# Shaping a minibinder against an EthD domain-containing protein

The target was an EthD domain-containing protein from the leotiomyceta fungi: MPAIITVAYPRPSGEVKFDLQYYLDKHMPLVSKTWGPSGLKSWTITEHSEGPYVIQAILQWESAGAFGTAAATEGGKEIFADVPNFTDLQPIVLTGEVKGTWSA

The starting design was an 89-residue minibinder: SAEDRKLISPEEKARLLQEMEDIYNNVLKPYESLGGKDKNLKKILFSLRFMIAVAKSGSYAKHARAAAKAVAEFARAMLAKARAARAAR

Backbone model:
Amino acid sequence: MPAIITVAYPRPSGEVKFDLQYYLDKHMPLVSKTWGPSGLKSWTITEHSEGPYVIQAILQWESAGAFGTAAATEGGKEIFADVPNFTDLQPIVLTGEVKGTWSA
Amino acid sequence: SAEDRKLISPEEKARLLQEMEDIYNNVLKPYESLGGKDKNLKKILFSLRFMIAVAKSGSYAKHARAAAKAVAEFARAMLAKARAARAAR
């Protein structure tokens, strides 16, 4: 069952420190290299000018199980340890099974 | 597979969530205020917090257990390192 994993970085009360260039040029390529073989199918990054979150990552996985397994490996540990290189914001993680789609 | 899609029971989910809360309160929370001044501690705390979030997000039994085990092992290693540093002073 395909899954979508949402990783979202909350908007702080003060200055937003999020190095989007590093995130796109270094962090997300590391994610692709590490988790692509493990069932990650695509990612999409959005930047939000307002609202409760500043950055959102939408990760399409072959299954929620594949994500859970991949996140528990040494590769997952390496990915999580890279986060302080682009932000001190603490992300939230949502795991959802795909129950429907539509596209034009 | 069918086994990979077996949902975690409410009882096991509750035990997992309590374990994550115990790790947060006993390991992460006591060191969190110090992490802002120590770059290596900051990375370790960030990783542990993120791994806890991943473990709590899971609905599938096999993978929730694996994620929770990884959190516990990481927290144990962090505590061992912290104790060694205190002993060396």
């Amino acid at each position: 069952m395909p899954a979508i994993i949402t990783v979202a970085y909350p908007r702080p009360s003060g200055e937003v420190k999020f190095d989007l260039q590093y995130y796109l040029d270094k962090h997300m390529p590391l994610v692709s290299k590490t988790w692509g073989p493990s069932g990650l199918k695509s990612w999409t990054i959005t930047e939000h000018s307002e609202g409760p979150y500043v950055i959102q990552a939408i990760l399409q996985w072959e299954s929620a199980g594949a994500f859970g397994t991949a996140a528990a490996t040494e590769g997952g540990k390496e990915i999580f340890a890279d986060v302080p290189n682009f932000t001190d914001l603490q992300p939230i993680v949502l795991t959802g099974e795909v129950k429907g789609t539509w596209s034009a | 597979s069918a086994e990979d899609r077996k949902l975690i029971s409410p009882e096991e989910k509750a035990r997992l969530l309590q374990e994550m809360e115990d790790i947060y309160n006993n390991v992460l929370k006591p060191y969190e205020s110090l992490g802002g001044k120590d770059k290596n501690l900051k990375k370790i705390l960030f990783s542990l917090r993120f791994m806890i979030a991943v473990a709590k997000s899971g609905s599938y039994a096999k993978h929730a257990r694996a994620a929770a085990k990884a959190v516990a092992e990481f927290a144990r290693a962090m505590l061992a390192k912290a104790r060694a540093a205190r002993a060396a002073r």

All the structures and binding changes described here were predicted by computation, and none was measured.

The site lay where the target's strands met its helices and a neighboring loop. Target residues Val7, Phe67, Phe80, Val83, Pro91 and Val93 formed a nonpolar patch, bordered by the polar side chains of Lys77, Asp88, Gln90, Thr95 and Glu97.

The binder's second helix laid Phe46, Phe50, Met51, Ala53 and Val54 across this patch. Tyr60, in the following loop, reached target Glu97, and the third helix ran alongside target Gly65, Ala72 and Lys77. Each variant was built on and compared with the best design so far, called the reference, which at first was the starting design.

## 1. A53W + S57L

Making A53W + S57L sent predicted binding down. In the reference, binder Ala53 and Ser57 both rested against target Val93, and the serine also hydrogen-bonded to target Thr95. The variant could not be placed reliably on the target. Larger side chains may have crowded this strand, and leucine had no hydroxyl to maintain the hydrogen bond.

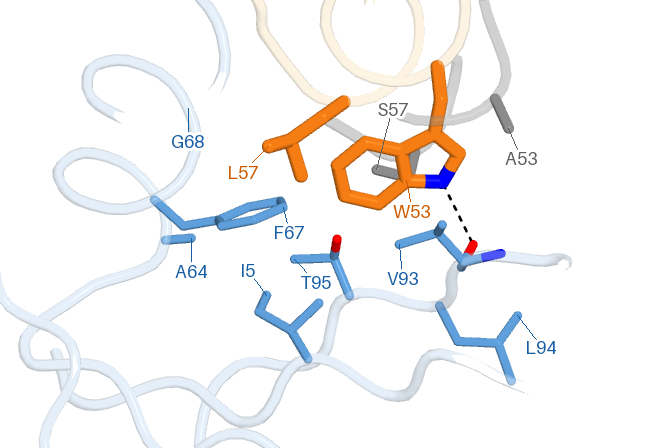
A53W and S57L near target Val93, Leu94 and Thr95, with old side chains in gray, new ones in orange and target residues in blue. Each close-up shows one of several predicted models, with close polar atoms joined by dashes; a bond that most other predictions lack is treated as absent in the text.

## 2. M51A + V54M

The binder was altered by M51A + V54M, and its modelled grip loosened sharply. Binder Met51 had leaned on target Phe80, and binder Val54 on target Phe67. No convincing bound structure emerged. Trimming one side chain and lengthening the other plausibly spoiled the fit against these rings, though their effects could not be separated.

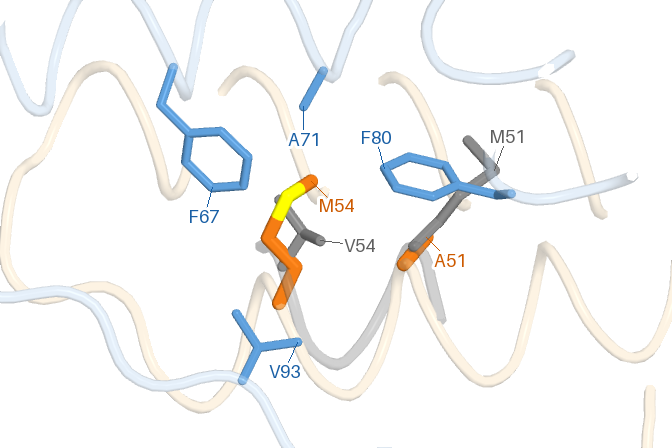
M51A and V54M beside target Phe67, Ala71, Phe80 and Val93.

## 3. F46W + F50W

The prediction for F46W + F50W was roughly affinity-neutral, so the starting design remained the reference. Binder Trp46 kept target Val83, Pro84 and Asp88 as neighbors and traded Gln90 for Leu89. Binder Trp50 retained the old contacts with target Val7, Phe80, Pro91 and Val93 and added Val83.

Elsewhere, binder Ser57 gained target Leu94, but binder Ser47, Met51 and Ala70 lost their respective links to target Ala81, Phe80 and Ala72. The bigger rings apparently fitted at some cost to the surrounding interface.

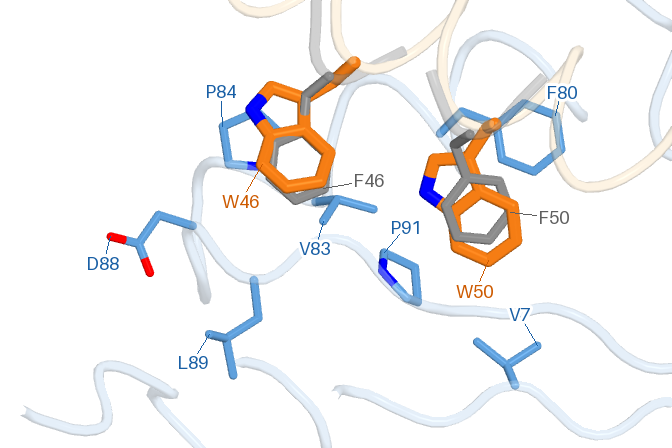
F46W and F50W among target Val7, Phe80, Val83, Pro84 and Leu89.

## 4. F46I + A67F

With F46I + A67F, the binder ranked above the reference in predicted binding, and both changes were carried forward. On the third helix, binder Ala67 had only grazed target Ala72, whereas the new phenylalanine lay against target Ala71, Ala72 and Phe80. Binder Ile46 still covered target Val83, Pro84 and Asp88, giving up Gln90.

Binder Ser47 moved its hydrogen bond from the backbone of target Ala81 to that of Phe80. Binder Arg49 lost its hydrogen bond to target Gln90, and binder Phe50 lost touch with target Val93. Added nonpolar burial at position 67 was an appealing explanation, but neither change was tested alone.

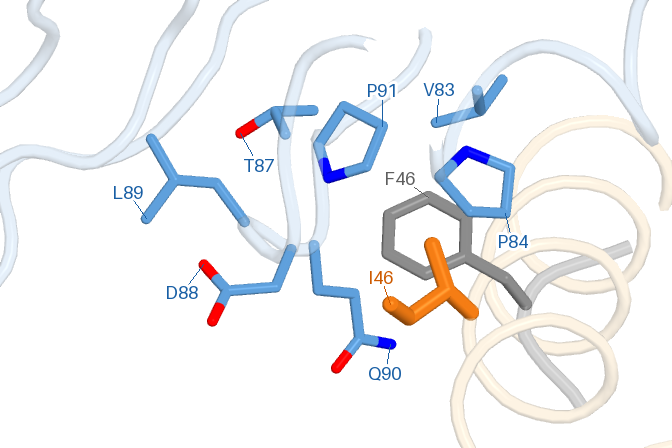
F46I beside target Val83, Pro84, Asp88 and Gln90.

## 5. K43L + I46F

With K43L + I46F in place, the binder was expected to bind worse. Binder Lys43 had touched target Pro84, while leucine touched Ala81 instead. The restored binder Phe46 met target Val83 and Gln90 but missed Pro84 and Asp88.

Target Phe80 also lost its contact with binder Phe67, and its hydrogen bond with binder Ser47 gave way to simple packing. The pair seemed to have unsettled this end of the interface.

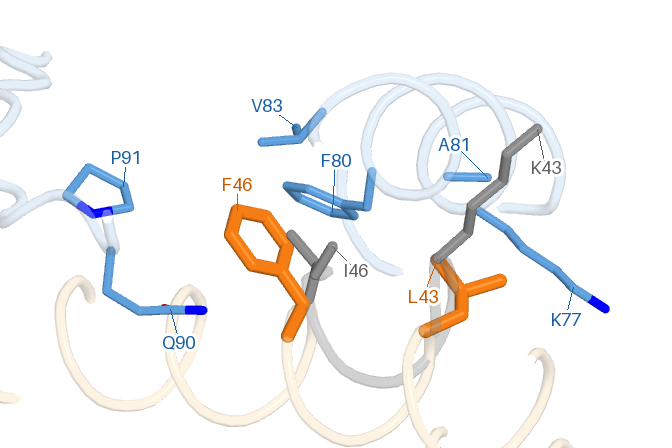
K43L and I46F near target Ala81, Val83 and Gln90, with the old binder laid onto the new pose.

## 6. Y60Q + F67Y

Introducing Y60Q + F67Y made predicted binding fall steeply. Binder Tyr60 had rested on target Ala64 and hydrogen-bonded to Glu97, while binder Phe67 sat among target Ala71, Ala72 and Phe80. The variant's placement was too uncertain to read new contacts. Glutamine removed a ring from the loop, and tyrosine may have pushed a hydroxyl into nonpolar surroundings.

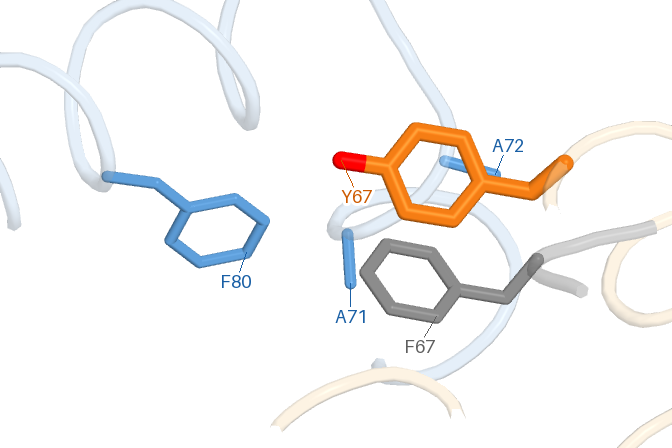
F67Y beside target Ala71, Ala72 and Phe80.

## 7. K42N + S47Y

After K42N + S47Y, the computed grip on the target was much looser. Binder Lys42 had formed a salt bridge with target Asp88, and binder Ser47 had hydrogen-bonded to the backbone of target Phe80. No dependable complex was obtained. Neutral asparagine could not preserve a salt bridge, and tyrosine was probably too long to replace a serine so close to the target's backbone.

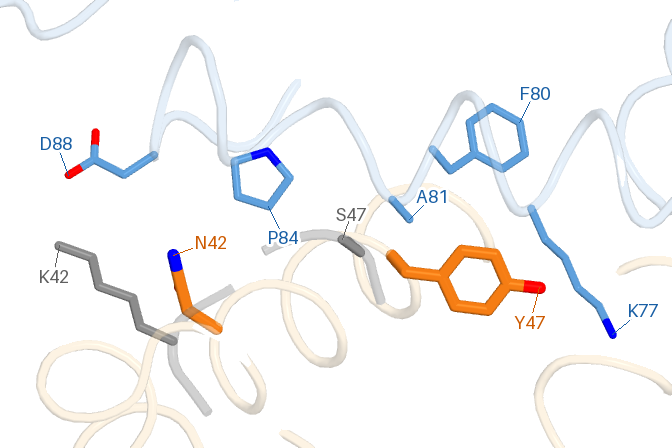
K42N and S47Y near target Phe80, Ala81, Pro84 and Asp88.

## 8. I46R + S47Y

I46R + S47Y came out as strongly affinity-reducing in the prediction, with no clear binding arrangement. Besides again replacing the hydrogen-bonding serine, it put a charge where binder Ile46 had met target Val83, Pro84 and Asp88. Arginine might in principle have paired with that aspartate, but nothing showed that it did. The recurrence of S47Y cast suspicion on the tyrosine without isolating it.

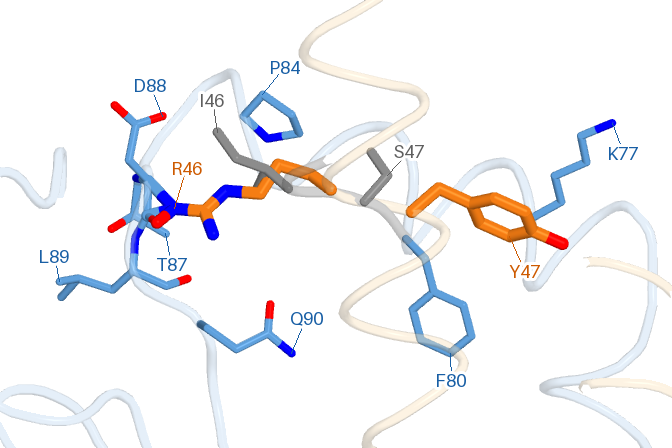
I46R and S47Y near target Phe80, Pro84 and Asp88.

## 9. K43L + F50T

With K43L + F50T, the binder ranked far below the reference in modelled binding. Binder Phe50 had been nestled among target Val7, Phe80, Val83 and Pro91, and binder Lys43 had lain against target Pro84. The new contacts could not be established. The much smaller threonine may have left a hollow in the interface, although K43L had also appeared in an earlier setback.

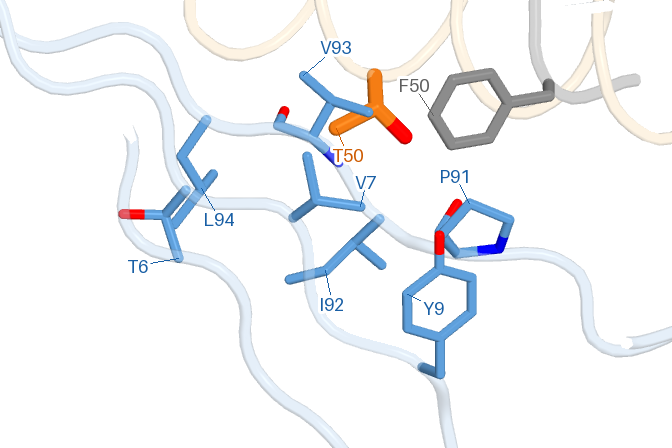
F50T near target Val7, Pro91 and Val93, with the variant laid onto the earlier design's pose.

## 10. R49S + S57Y

Carrying R49S + S57Y, the binder was predicted to bind much worse. Binder Arg49 had stretched along target Gln90 and hydrogen-bonded to the backbone of Asp88. Binder Ser57 had touched target Val93 and Leu94 while hydrogen-bonding to Thr95. Without a trustworthy structure, a reasonable guess was that serine was too short for the first role and tyrosine too bulky for the second.

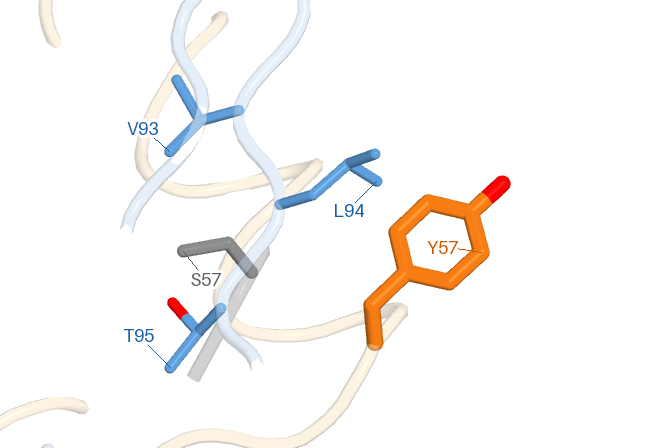
S57Y beside target Val93, Leu94 and Thr95, with the variant overlaid on the earlier design's pose.

## 11. R49M + F50W

Making R49M + F50W drove predicted binding far down and left the bound geometry unresolved. Methionine could not reproduce the hydrogen bond from binder Arg49 to the target's Asp88 backbone, and tryptophan enlarged the ring facing target Val7 and Phe80. F50W had been tolerated in variant 3, which pointed toward R49M, but the surrounding binder residues had changed since then.

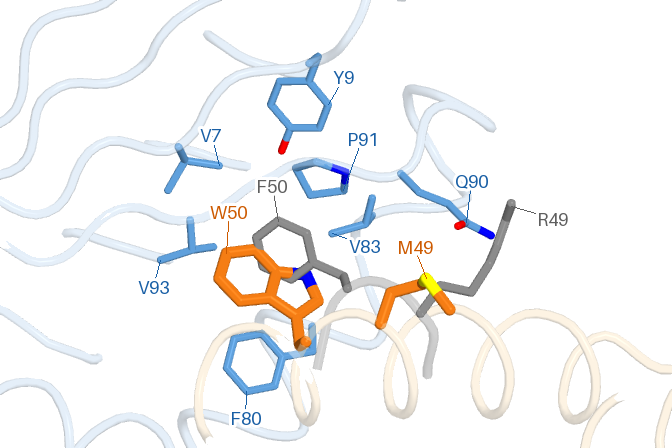
R49M and F50W among target Val7, Phe80, Gln90 and Pro91.

## 12. S47L + R49H

The binder received S47L + R49H, and its expected grip weakened greatly. Both original side chains had hydrogen-bonded to the target's backbone, binder Ser47 at Phe80 and binder Arg49 at Asp88. The variant found no well-defined position. Leucine had no side-chain donor and histidine had less reach than arginine, so both anchors may have been lost.

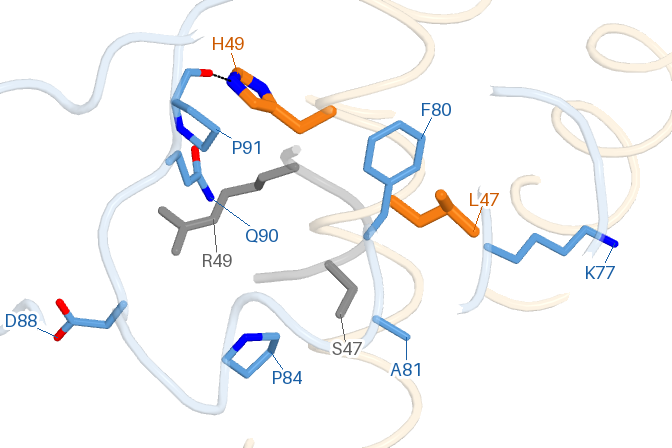
S47L and R49H near target Phe80, Asp88 and Gln90.

## 13. F50Y + M51G

The computed verdict on F50Y + M51G was strongly affinity-reducing. Binder Phe50 and Met51 had both pressed against target Phe80, and no reliable picture of their replacements emerged. Tyrosine brought a hydroxyl to a greasy patch, while glycine removed a packing side chain and tends to destabilize helices. Either could have been costly.

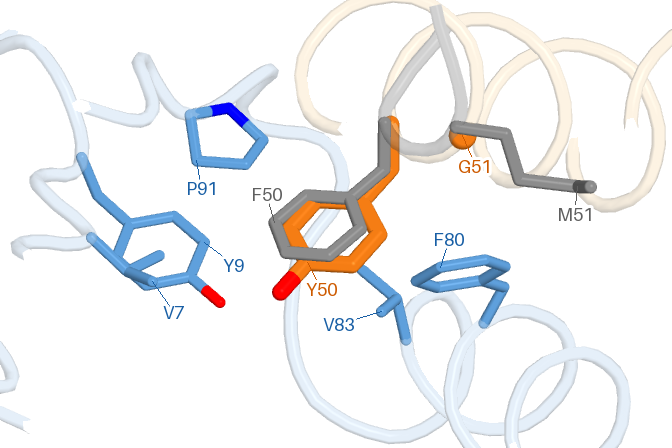
F50Y and M51G near target Val7, Tyr9, Phe80 and Val83.

## 14. Y60N + H63N

With Y60N + H63N, the binder fell below the reference in predicted affinity. Binder Asn60 only brushed target Gly65, losing the tyrosine's contact with target Ala64 and its hydrogen bond to Glu97. Binder Asn63 stayed against target Gly68 and Thr69, kept the hydrogen bond to the Gly65 backbone and added one to Thr69, though it no longer packed against Gly65.

Binder Phe50 also regained target Val93. Since position 63 remained well engaged, losing the tyrosine's reach seemed the likelier cause.

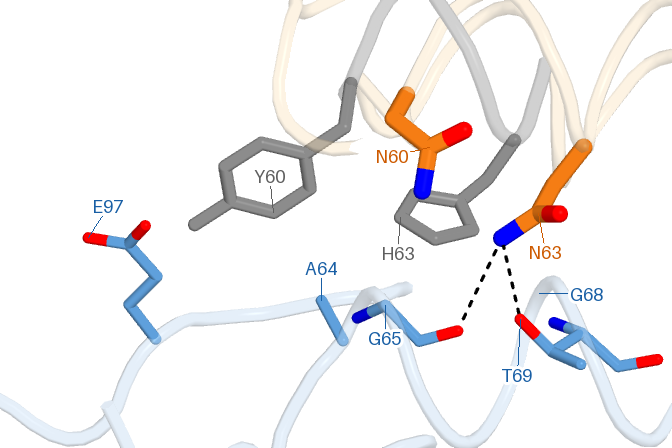
Y60N and H63N near target Ala64, Gly65, Thr69 and Glu97.

## 15. R49H + F67Y

With R49H + F67Y in place, the binder was expected to bind far worse, and it could not be positioned with confidence. The changes replaced the arginine that reached target Asp88 and Gln90 and added a hydroxyl to the ring against target Ala71, Ala72 and Phe80. Each had already featured in a large predicted loss, so neither could be singled out.

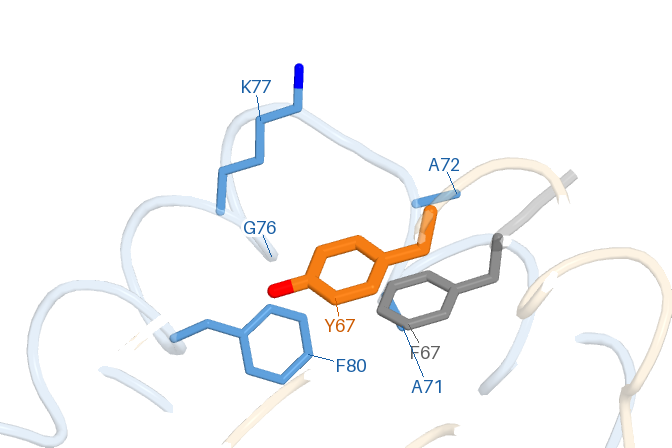
F67Y near target Ala71, Ala72 and Phe80, with the variant superimposed on the earlier design's pose.

## 16. F50T + V54W

Introducing F50T + V54W raised predicted binding, and this variant became the reference. Binder Val54 had touched target Phe67, Phe80 and Val93. Tryptophan kept those and extended to target Ile5, Val7, Trp35 and Leu59. Binder Thr50 gave up target Val7 but stayed against Phe80, Val83 and Pro91. Binder Ala53 gained target Pro91, while binder Phe67 lost target Ala72.

Positions 50 and 54 sat one helical turn apart, so the pair moved bulk along the same face. Tryptophan plausibly filled space that threonine vacated, which would explain why F50T fared so differently beside Val54 in variant 9.

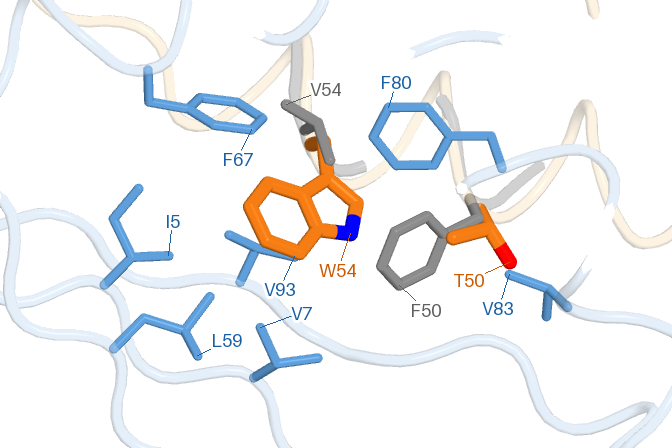
F50T and V54W among target Ile5, Val7, Leu59, Phe67 and Phe80.

## 17. Y60R + E73M

Altering the binder by Y60R + E73M loosened its modelled grip severely. Binder Tyr60 had contacted target Ala64 and Gly65 and hydrogen-bonded to Glu97, while binder Glu73 had formed a salt bridge with target Lys77. No credible bound arrangement resulted. Methionine could not keep that bridge, and any attraction between the new arginine and target Glu97 was apparently insufficient compensation.

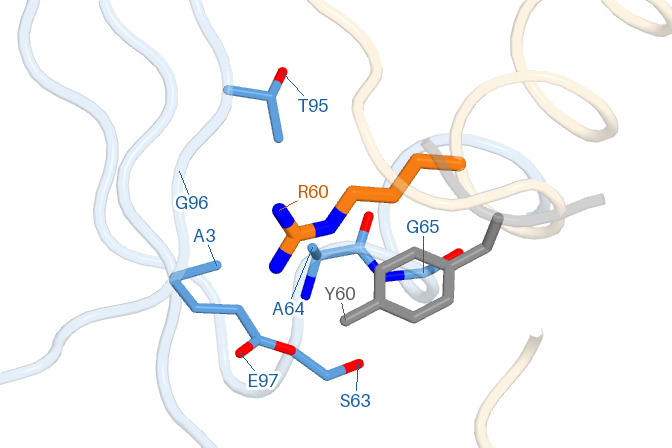
Y60R near target Ala64, Gly65 and Glu97, with the variant laid onto the earlier design's pose.

## 18. G58M + A77E

G58M + A77E was predicted to be strongly affinity-enhancing, and both changes entered the reference. Neither original residue had made steady contact with the target. Now binder Met58, in the loop, lay against target Phe67, and binder Glu77, on the third helix, formed a salt bridge with target Lys77. Binder Phe74 also settled against target Lys77 and Ala81.

There were costs, as binder Glu73 and Glu77 both sat near the like charge of target Glu74. Binder Arg49 lost its hydrogen bond to the target's Asp88 backbone, and binder Trp54 and Tyr60 lost target Leu59 and Ala64, respectively. Recruiting unused positions seemingly outweighed all this, though each change's share was unknown.

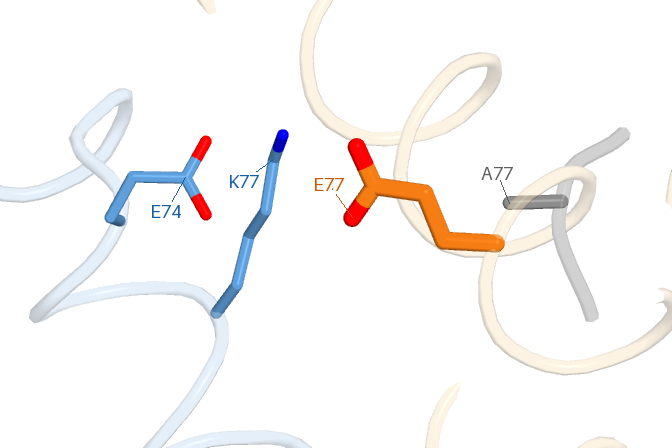
A77E beside target Glu74 and Lys77.

## 19. S57F + F74Q

With S57F + F74Q, the binder ranked far below the reference in computed binding. Binder Phe57 spread over target Val93, Leu94 and Thr95 but lacked the serine's hydrogen bond to Thr95. Binder Gln74 kept target Lys77 and lost Ala81.

Binder Thr50 also parted from target Val83, and binder Tyr60 lost its hydrogen bond to target Glu97. These losses apparently outweighed a new hydrogen bond from binder His63 to target Thr69 and the separation of binder Glu73 from target Glu74.

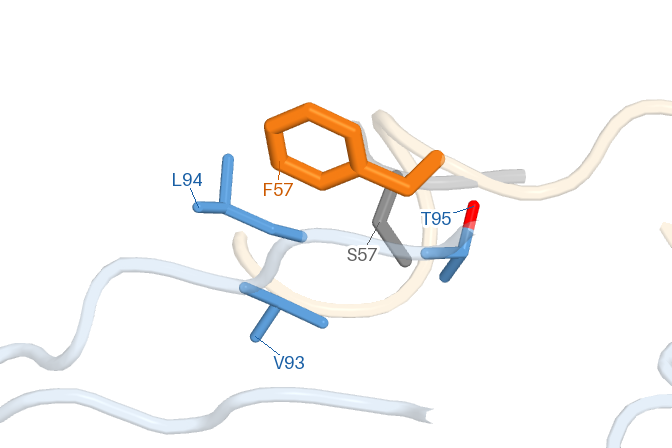
S57F against target Val93, Leu94 and Thr95.

## The final design and what the target wants

The best design overall was variant 18: SAEDRKLISPEEKARLLQEMEDIYNNVLKPYESLGGKDKNLKKILISLRTMIAWAKSMSYAKHARAFAKAVAEFAREMLAKARAARAAR

It carried F46I + F50T + V54W + G58M + F67 from the A67F change, together with A77E. Its predicted binding was far better than that of the starting design, and its interface was modelled with confidence.

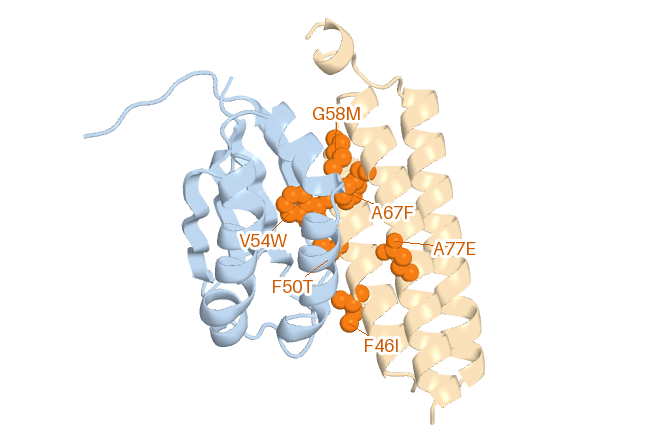
The whole final complex, with the target in pale blue, the binder in pale orange and side chains that differ from the start as orange spheres.

The predictions favored a nonpolar center built around binder Trp54, which reached target Ile5, Val7, Trp35, Phe67, Phe80 and Val93, with a small Thr50 beside it. Around that center, they favored binder Ile46 against target Pro84, binder Met51 and Phe67 against target Phe80, and binder Met58 against target Phe67.

At the rim, they favored polar side chains of suitable length. Binder Ser47 and Ser57 hydrogen-bonded to the target's Phe80 backbone and Thr95, binder Arg49 lay along target Gln90, and binder Tyr60 reached target Glu97. Binder Glu73 and Glu77 paired with target Lys77, with binder Phe74 packed alongside.

Because changes always came in pairs, the warnings for single positions remain inferences. The predictions disfavored binders with bulky residues at 47 or 57, replacements for Arg49 or Tyr60, a truncated Met51 or a hydroxyl on the ring at 67. Shrinking position 50 was favored only when a large ring at 54 came with it.